Shaping an antibody Fv against a T9SS type A sorting domain

The surface this antibody Fv covers is a patch of strands and neighbouring loops, where methionine, proline and tyrosine side chains lie among charged groups and exposed backbone. It belongs to a T9SS type A sorting domain-containing protein from Zobellia galactanivorans. All structures and binding outcomes here come from computation, not measurement.

Target sequence: MEAHPILGRDIYPNPVLDGILYLEGIDADTKNISIYSMMGYRVKSWVPDTSTKTPSIDLGQLDTGTYIMVIESNKRKIIKMIYKV

Starting design: VH: EVQLEQSGAELMKPGASVKISCKATGYSFTSYIMEWIKQRPGHSLEWIGEIITGNGKTYYNEKVKGKVTFTADASSNTAYMQLSSLTSEDSAVYYCARNNDGELYWGQGTTLTVSS VL: DIELTQSPATLSVTPGDSVSLSCRASQSVFILLHWYQQKSHESPRLLIKYADLLESGIPSRFSGSGSGTDFTLSINSVETEDFGVYFCQQTKKRPYTFGGGTKLDIK

Computed backbone of the complex, before any changes:
């Protein structure tokens, strides 16, 4: 039973109100994070700095809309919806 | 631990108004969308709408426009849904749910009974 | 609005049976389709997110498949604790909508 609902594997704020998205509790072995538009285009991709508890990413250049974030590690793939305002 | 504690059951008469509360603990209240969902007995779930608790912007299902109003109080970490001009069609369980990333974390529900 | 049609409406099974529940969308929802279980007098519980990703803590006998308009929730070897109502939900487009539900009765 994998039970980490309180480990802060949250992204916030969601919606992204001021362009900055914080990533809490991502796996230390995370290889890549990608953001896709609803049309399937990858609009951003990077390797996060997992040495900090809450790495962040500037999404200020993304248009208002809904996006899909894919977080990949050796253990799992995590998908999260992002709402950009 | 994420918790959404909703106010208790309500017994109301037609024509009245009611305000259901949803107190959030265990996460940053203003960082996420709060959804509201209705379920009549023996029926499916119906999305009522949502409030972006960080800026107060609301979206309502067109079917409930004029019936419901969402508010949020960041100082108390509490979201509210007010239902007006109650009829028997409003008898249902009402849920709040935190929308983190397309996944919902649900409150326990508030049962509203509207009868004469 | 995107309508979600679930079938069958009711399914009566014996523990140990394997079952599949259908959810069909009136237009493409890509993979933004989620499955919930609801037991009597309880809040819905997330089982499968994004069509096929098993939520943490959910038994591996549950699985999801599909994309676009046709989605399936499968339960391999149903257990007595699995009875309840199963709903699909789309989050592609507001208003977000739920299917009508499939009631799983255990004989």
């Amino acid at each position: 039973m994998e039970a980490h609902p309180i480990l802060g594997r949250d992204i916030y704020p969601n919606p992204v109100l001021d362009g900055i998205l914080y990533l809490e509790g991502i796996d230390a072995d995370t290889k890549n994070i990608s953001i896709y538009s609803m049309m399937g285009y990858r609009v951003k991709s990077w390797v996060p700095d997992t040495s900090t508890k809450t790495p962040s990413i500037d999404l200020g250049q993304l248009d208002t809309g809904t996006y899909i974030m894919v977080i990949e590690s050796n253990k799992r793939k995590i998908i999260k919806m992002i709402y950009k305002v | 631990e994420v918790q959404l504690e909703q106010s208790g059951a309500e017994l109301m008469k037609p024509g009245a108004s009611v305000k259901i509360s949803c107190k959030a603990t265990g996460y940053s209240f203003t960082s996420y969308i709060m959804e509201w969902i209705k379920q009549r007995p023996g029926h499916s779930l119906e999305w009522i709408g949502e409030i972006i608790t960080g800026n107060g912007k609301t979206y309502y299902n067109e079917k409930v426009k004029g019936k419901v109003t969402f508010t949020a109080d960041a100082s108390s970490n509490t979201a509210y849904m007010q239902l007006s001009s109650l009829t028997s069609e409003d008898s249902a369980v009402y849920y709040c749910a935190r929308n983190n990333d397309g996944e919902l974390y649900w409150g326990q529900g508030t049962t509203l009974t509207v009868s004469s | 609005d995107i309508e979600l049609t679930q079938s069958p409406a009711t399914l009566s099974v014996t523990p140990g049976d394997s079952v599949s529940l259908s959810c069909r969308a009136s237009q493409s929802v890509f993979i933004l389709l989620h499955w919930y279980q609801q037991k009597s007098h309880e809040s819905p519980r997330l089982l499968i997110k994004y069509a096929d990703l098993l939520e943490s803590g959910i038994p591996s006998r549950f699985s999801g498949s599909g994309s676009g308009t046709d989605f399936t929730l499968s339960i391999n070897s149903v257990e007595t604790e699995d009875f309840g109502v199963y709903f699909c939900q789309q989050t592609k487009k507001r208003p977000y909508t739920f299917g009508g539900g499939t009631k799983l009765d255990i004989k």

Binder residues are marked HC (heavy chain) or LC (light chain), and unmarked residues are the target's. Numbering is sequential along each chain. Each variant is built on and compared with the incumbent, the best design so far.

Is the HC G102W variant predicted to bind more tightly than the starting design? No, predicted binding is weaker. HC Gly102 in CDR-H3 only grazes Met81 and Tyr83, and with tryptophan there the complex cannot be placed reliably. The large ring probably lacks room.

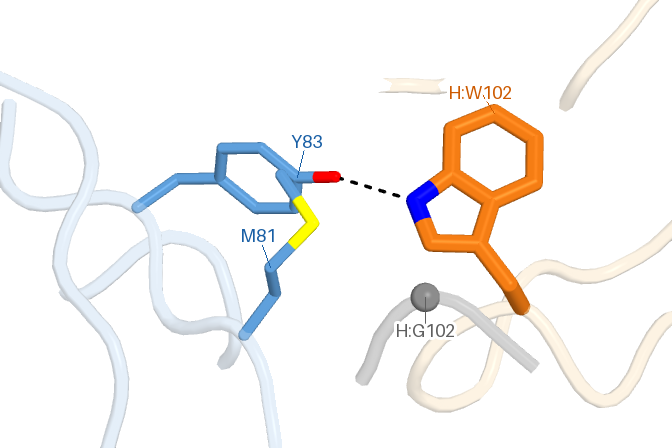
HC G102W near Met81 and Tyr83, with the old side chain gray, the new one orange and target residues blue. Throughout, dashed lines are the polar contacts of just the one model drawn; some don't hold up in repeat predictions, and the text doesn't count them.

Is the HC N100T variant a poorer binder than the incumbent? No, it is predicted to be far better, and it becomes the incumbent. This CDR-H3 position trades a hydrogen bond to Asp10 for a backbone hydrogen bond to Asn14, and HC Tyr32 gains packing against Asn14. Branched threonine may help by shaping the loop.

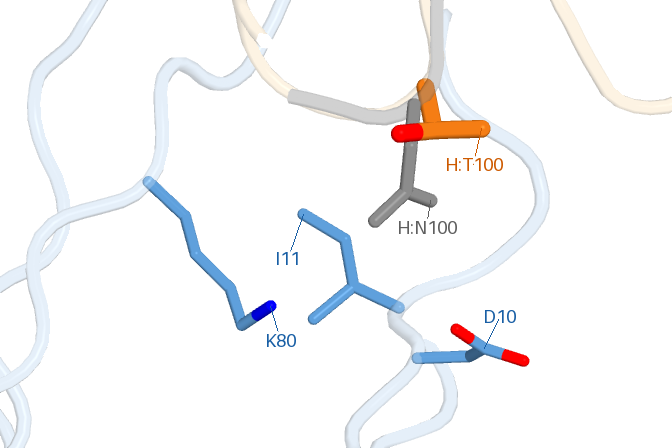
HC N100T with Asp10, Ile11 and Lys80.

Will the target be bound less tightly after HC S31D/D101V? Yes, far less tightly in the prediction, which finds no dependable pose. In the incumbent, HC Ser31 in CDR-H1 bonds backbone to backbone with Asn14. HC Asp101 in CDR-H3 does likewise with Met81, packs against Ile11 and Lys80, and forms a salt bridge with Lys80. Valine cannot keep that bridge, though either change could be responsible.

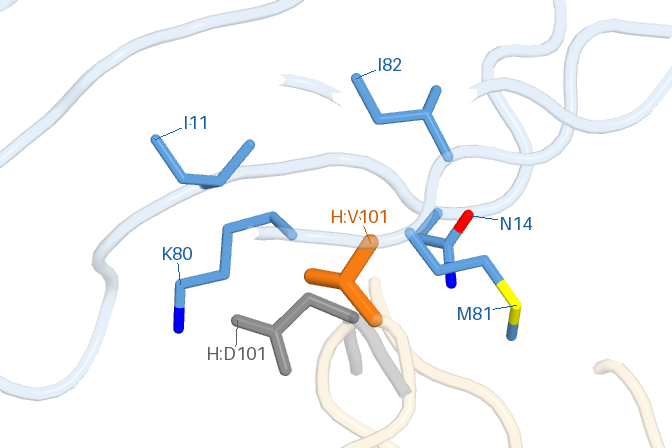
HC D101V with Ile11, Lys80 and Met81.

Does the HC T100D variant bind more tightly than the incumbent? No, computed binding is far weaker. HC Thr100 supplies a backbone hydrogen bond to Asn14, whereas aspartate leaves the pose uncertain. Another negative charge beside HC Asp101, and near the target's Asp10, may be unwelcome.

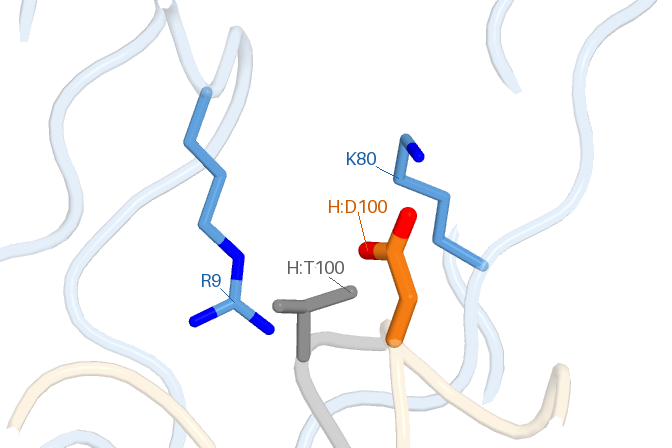
HC T100D with Arg9 and Lys80.

Is the HC Y32L/LC Y96L variant a poorer binder? Yes, it is modelled as far poorer, and it adopts a different pose. HC Tyr32 in CDR-H1 hydrogen-bonds to the Ile11 backbone and lies against Tyr12 and Asn14, while LC Tyr96 in CDR-L3 just brushes Tyr83. Neither leucine keeps a consistent contact. The HC loss looks more serious, but it is not tested separately.

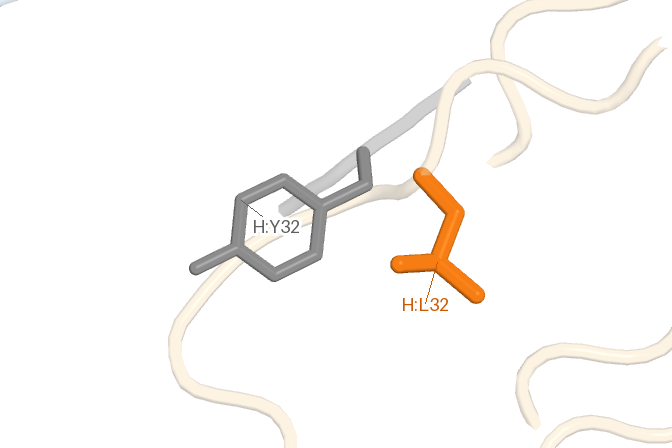
HC Y32L, with the old binder laid onto the new pose and no target residue close enough to draw.

Will the target be held less tightly after LC T91I? No, more tightly by prediction, and the change is kept. Both side chains at this CDR-L3 position rest against Met81. Isoleucine replaces a hydroxyl with hydrocarbon, which plausibly suits the nonpolar methionine better.

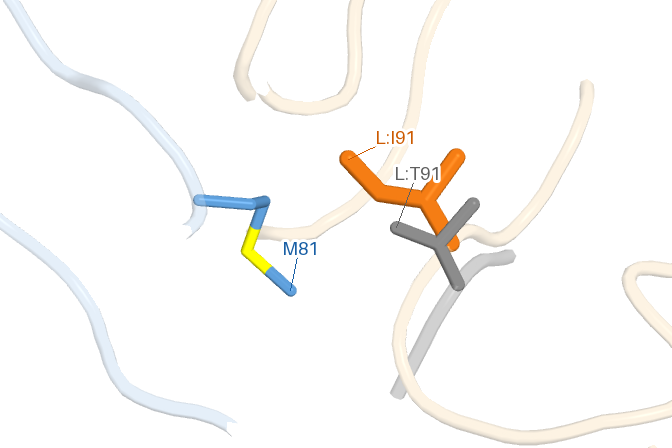
LC T91I with Met81.

Does the HC T100Y variant bind more tightly than the new incumbent? No, binding is expected to be weaker. Tyrosine bonds to Asp10 in place of the backbone bond to Asn14, and HC Tyr32 loses its packing with Tyr12 and Asn14. New contacts from HC Ser31 to Pro13 and from HC Asp101 to Asn14 apparently do not compensate.

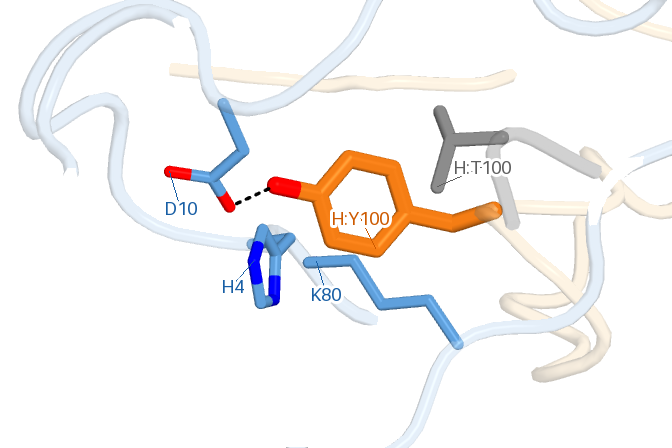
HC T100Y with His4, Asp10 and Lys80.

Is the LC F30E variant a poorer binder? Yes, it is predicted to be poorer. LC Phe30 in CDR-L1 leans on Ile68, while glutamate loses that contact and hardly reaches Met38. A carboxylate seems a poor match for these hydrophobic neighbours.

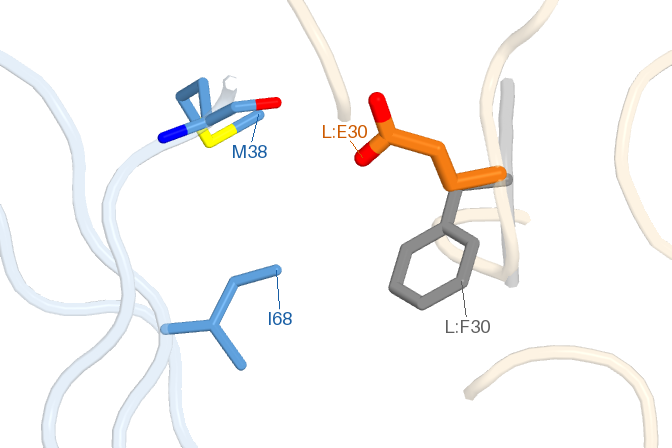
LC F30E with Met38 and Ile68.

Will the target be bound less tightly after HC G102S/LC L32V? Yes, far less tightly as modelled. Serine packs against Met81, which glycine only grazes, but the shorter valine in CDR-L1 loses Ile68 while keeping Met38 and Met81. HC Asp101 also loses Ile11, and the packing of LC Tyr50 moves from Met81 to Lys80. Either change, or both, may disturb the fit around Met81.

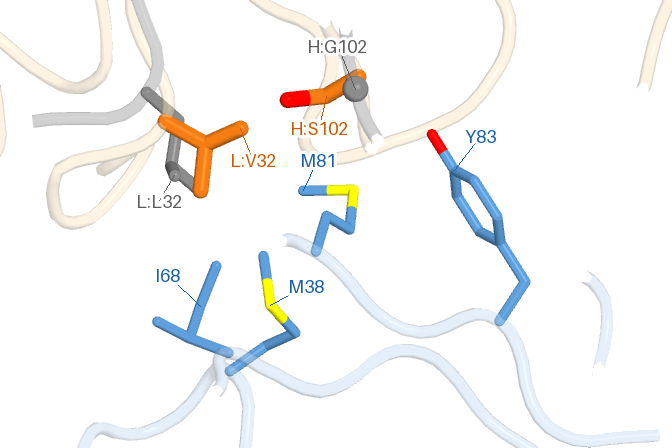
HC G102S/LC L32V with Met38, Ile68, Met81 and Tyr83.

Does the HC G54N/T100N variant bind more tightly? No, predicted binding is far weaker. HC Asn54 in CDR-H2 turns a glancing contact with Leu17 into packing. HC Asn100, however, returns to Asp10 and gives up the backbone bond to Asn14, and HC Tyr32 loses Asn14 too. Undoing the earlier large gain probably explains the result, leaving the effect of HC G54N unknown.

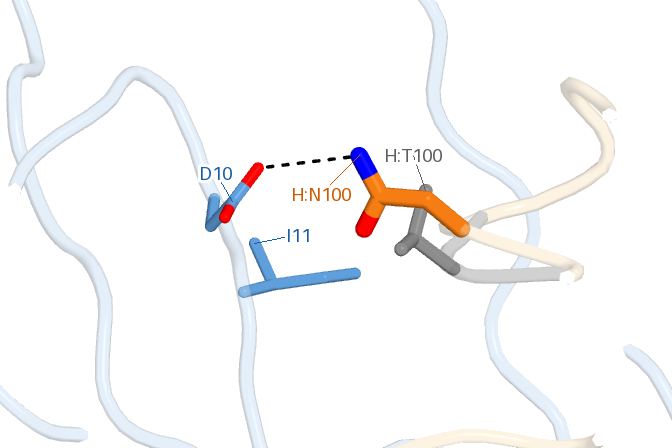
HC T100N with Asp10 and Ile11.

Is the HC Y32H variant a poorer binder than the incumbent? Yes, it is computed to be poorer. Histidine hydrogen-bonds to the backbone of Asn14 instead of Ile11 and lacks the tyrosine's packing against Tyr12 and Asn14. Although HC Ser31 picks up Pro13, the smaller ring seems to fill this site less well.

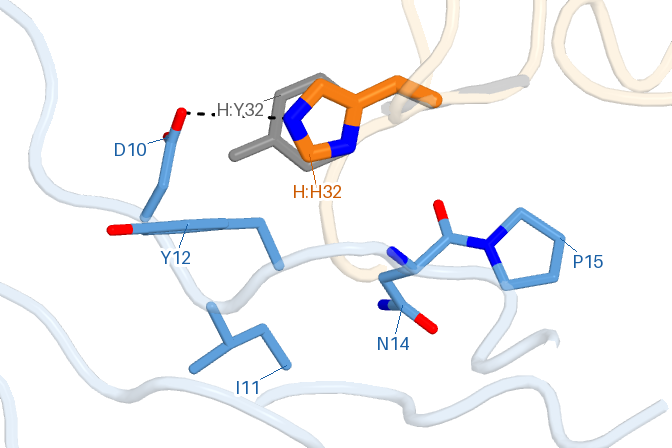
HC Y32H with Ile11, Tyr12 and Asn14.

Will the target be held less tightly after HC Y32W/LC Y50V? Yes, far less tightly by prediction, with no trustworthy pose. The changes remove two tyrosines that bond to target backbone: HC Tyr32 at Ile11, and LC Tyr50 in CDR-L2 at Met81. The latter also packs against Ile79 and Met81. Neither replacement has a hydroxyl, which may matter, but their effects cannot be separated.

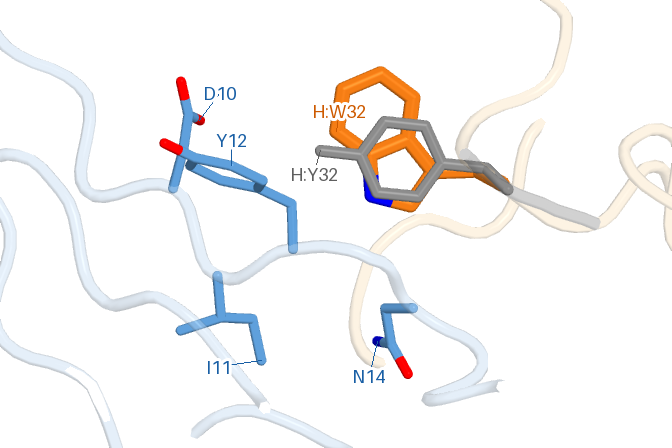
HC Y32W with Asp10, Ile11, Tyr12 and Asn14.

Does the HC T100S/D101V variant bind more tightly? No, modelled binding is far weaker, and no reliable pose emerges. In the incumbent, these neighbours tie CDR-H3 to Asn14, Ile11, Lys80 and Met81. Both variants containing HC D101V fare badly, suggesting that the salt bridge matters, although neither isolates that change.

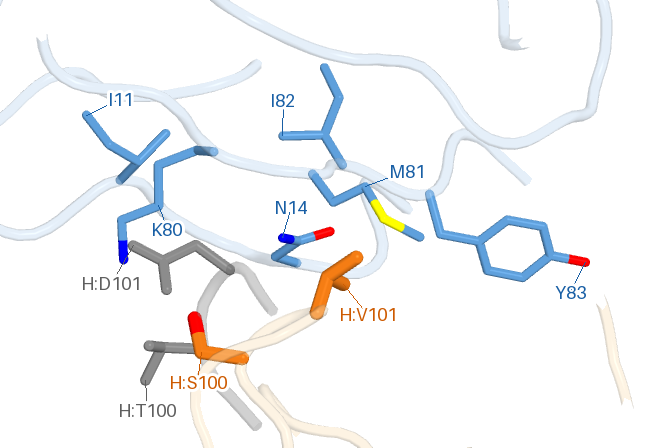
HC T100S/D101V with Ile11, Asn14, Lys80 and Met81.

Is the LC Y50D variant a poorer binder? Yes, it is predicted to be far poorer. Tyrosine covers Ile79 and Met81 and bonds to the Met81 backbone, whereas aspartate merely skims Ile79. It is probably too short and too polar to do either job, even with the positive Lys80 nearby.

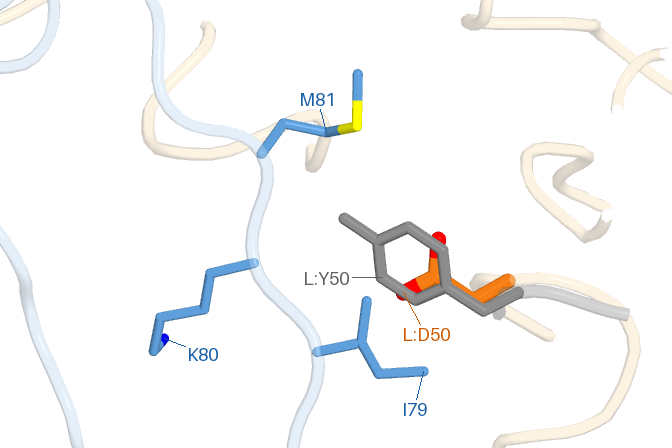
LC Y50D with Ile79, Lys80 and Met81.

Will the target be bound less tightly after HC S31L/I52Y? No, it is expected to be bound more tightly, and both changes join the incumbent. HC Leu31 keeps the backbone bond with Asn14 and adds packing against Tyr12 and Pro13. HC Tyr52 in CDR-H2 retains Pro15 and also reaches Val85. Both plausibly bury more nonpolar surface, but neither can be credited alone.

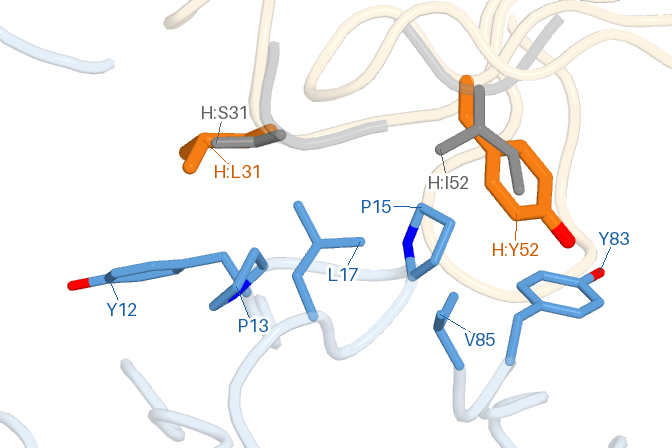
HC S31L/I52Y with Tyr12, Pro13, Pro15 and Val85.

Does the LC L32S variant bind more tightly than this incumbent? No, computed binding is weaker. Leucine nestles against Met38, Ile68 and Met81, all of which small, polar serine scarcely reaches. Added packing of LC Phe30 with Gly40 and of LC Tyr50 with Lys80 seems not to make up the loss.

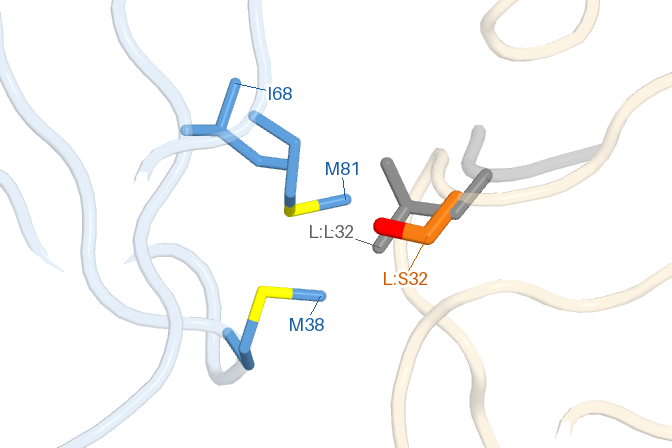
LC L32S with Met38, Ile68 and Met81.

Is the HC I33V variant a poorer binder? Yes, it is modelled as poorer. HC Ile33 in CDR-H1 spans Pro15 and Tyr83, while valine keeps only Pro15. The extra carbon of isoleucine appears to provide useful reach.

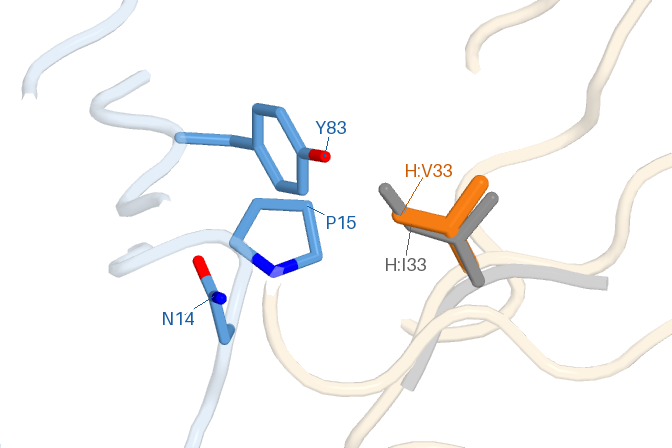
HC I33V with Asn14, Pro15 and Tyr83.

Will the target be held less tightly after HC Y27I/LC K92L? Yes, far less tightly in the prediction. HC Tyr27 in CDR-H1 lightly touches His4 and Pro5, and isoleucine makes no lasting contact. LC Lys92 in CDR-L3 lies against Met38, which leucine only brushes. The pose shifts, HC Leu31 loses its Tyr12 packing and Asn14 bond, and HC Tyr32 loses its Ile11 bond. HC Tyr27 may support its loop's shape, though the LC change could also contribute.

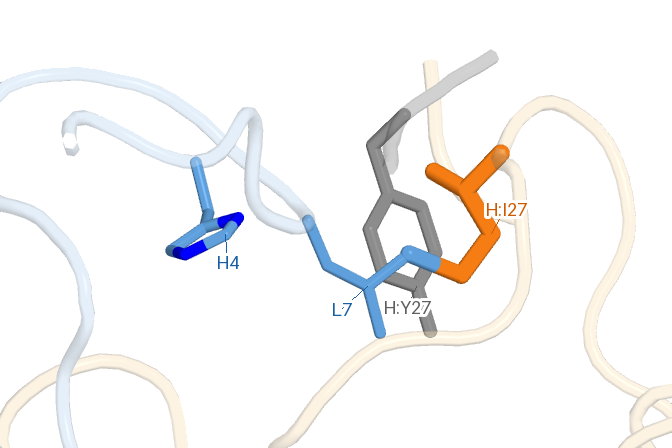
HC Y27I with His4 and Leu7.

The best design overall carries HC S31L/I52Y/N100T and LC T91I. It is predicted to bind far better than the start, with a confidently modelled interface.

Final design: VH: EVQLEQSGAELMKPGASVKISCKATGYSFTLYIMEWIKQRPGHSLEWIGEIYTGNGKTYYNEKVKGKVTFTADASSNTAYMQLSSLTSEDSAVYYCARNTDGELYWGQGTTLTVSS VL: DIELTQSPATLSVTPGDSVSLSCRASQSVFILLHWYQQKSHESPRLLIKYADLLESGIPSRFSGSGSGTDFTLSINSVETEDFGVYFCQQIKKRPYTFGGGTKLDIK

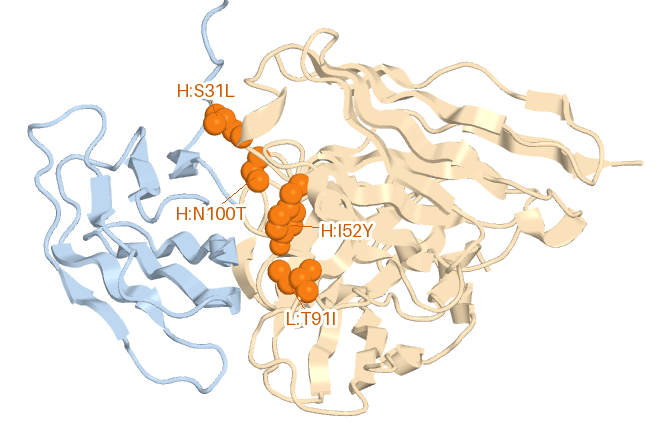
The whole final complex, with the target pale blue, the binder pale orange and side chains that differ from the start as orange spheres.

The predictions favor a binder that combines backbone hydrogen bonds with well-fitted nonpolar packing. Along the target's stretch from Ile11 to Pro15, they favor tyrosine at HC 32, threonine at HC 100, and isoleucine at HC 33, which joins HC Asn99 in contacting Tyr83. Leucine at HC 31 and tyrosine at HC 52, taken together, extend this coverage.

Around Met38, Ile68, Ile79 and Met81, they favor hydrophobic side chains with enough reach: LC Phe30, LC Leu32, LC Ile91 and especially LC Tyr50. With less certainty, they support keeping HC Asp101 opposite Lys80 and leaving HC Tyr27 and LC Lys92 in place. They disfavor shortening the packing residues, replacing interface aromatics with acids, putting tryptophan at HC 102, and using asparagine, aspartate or tyrosine at HC 100.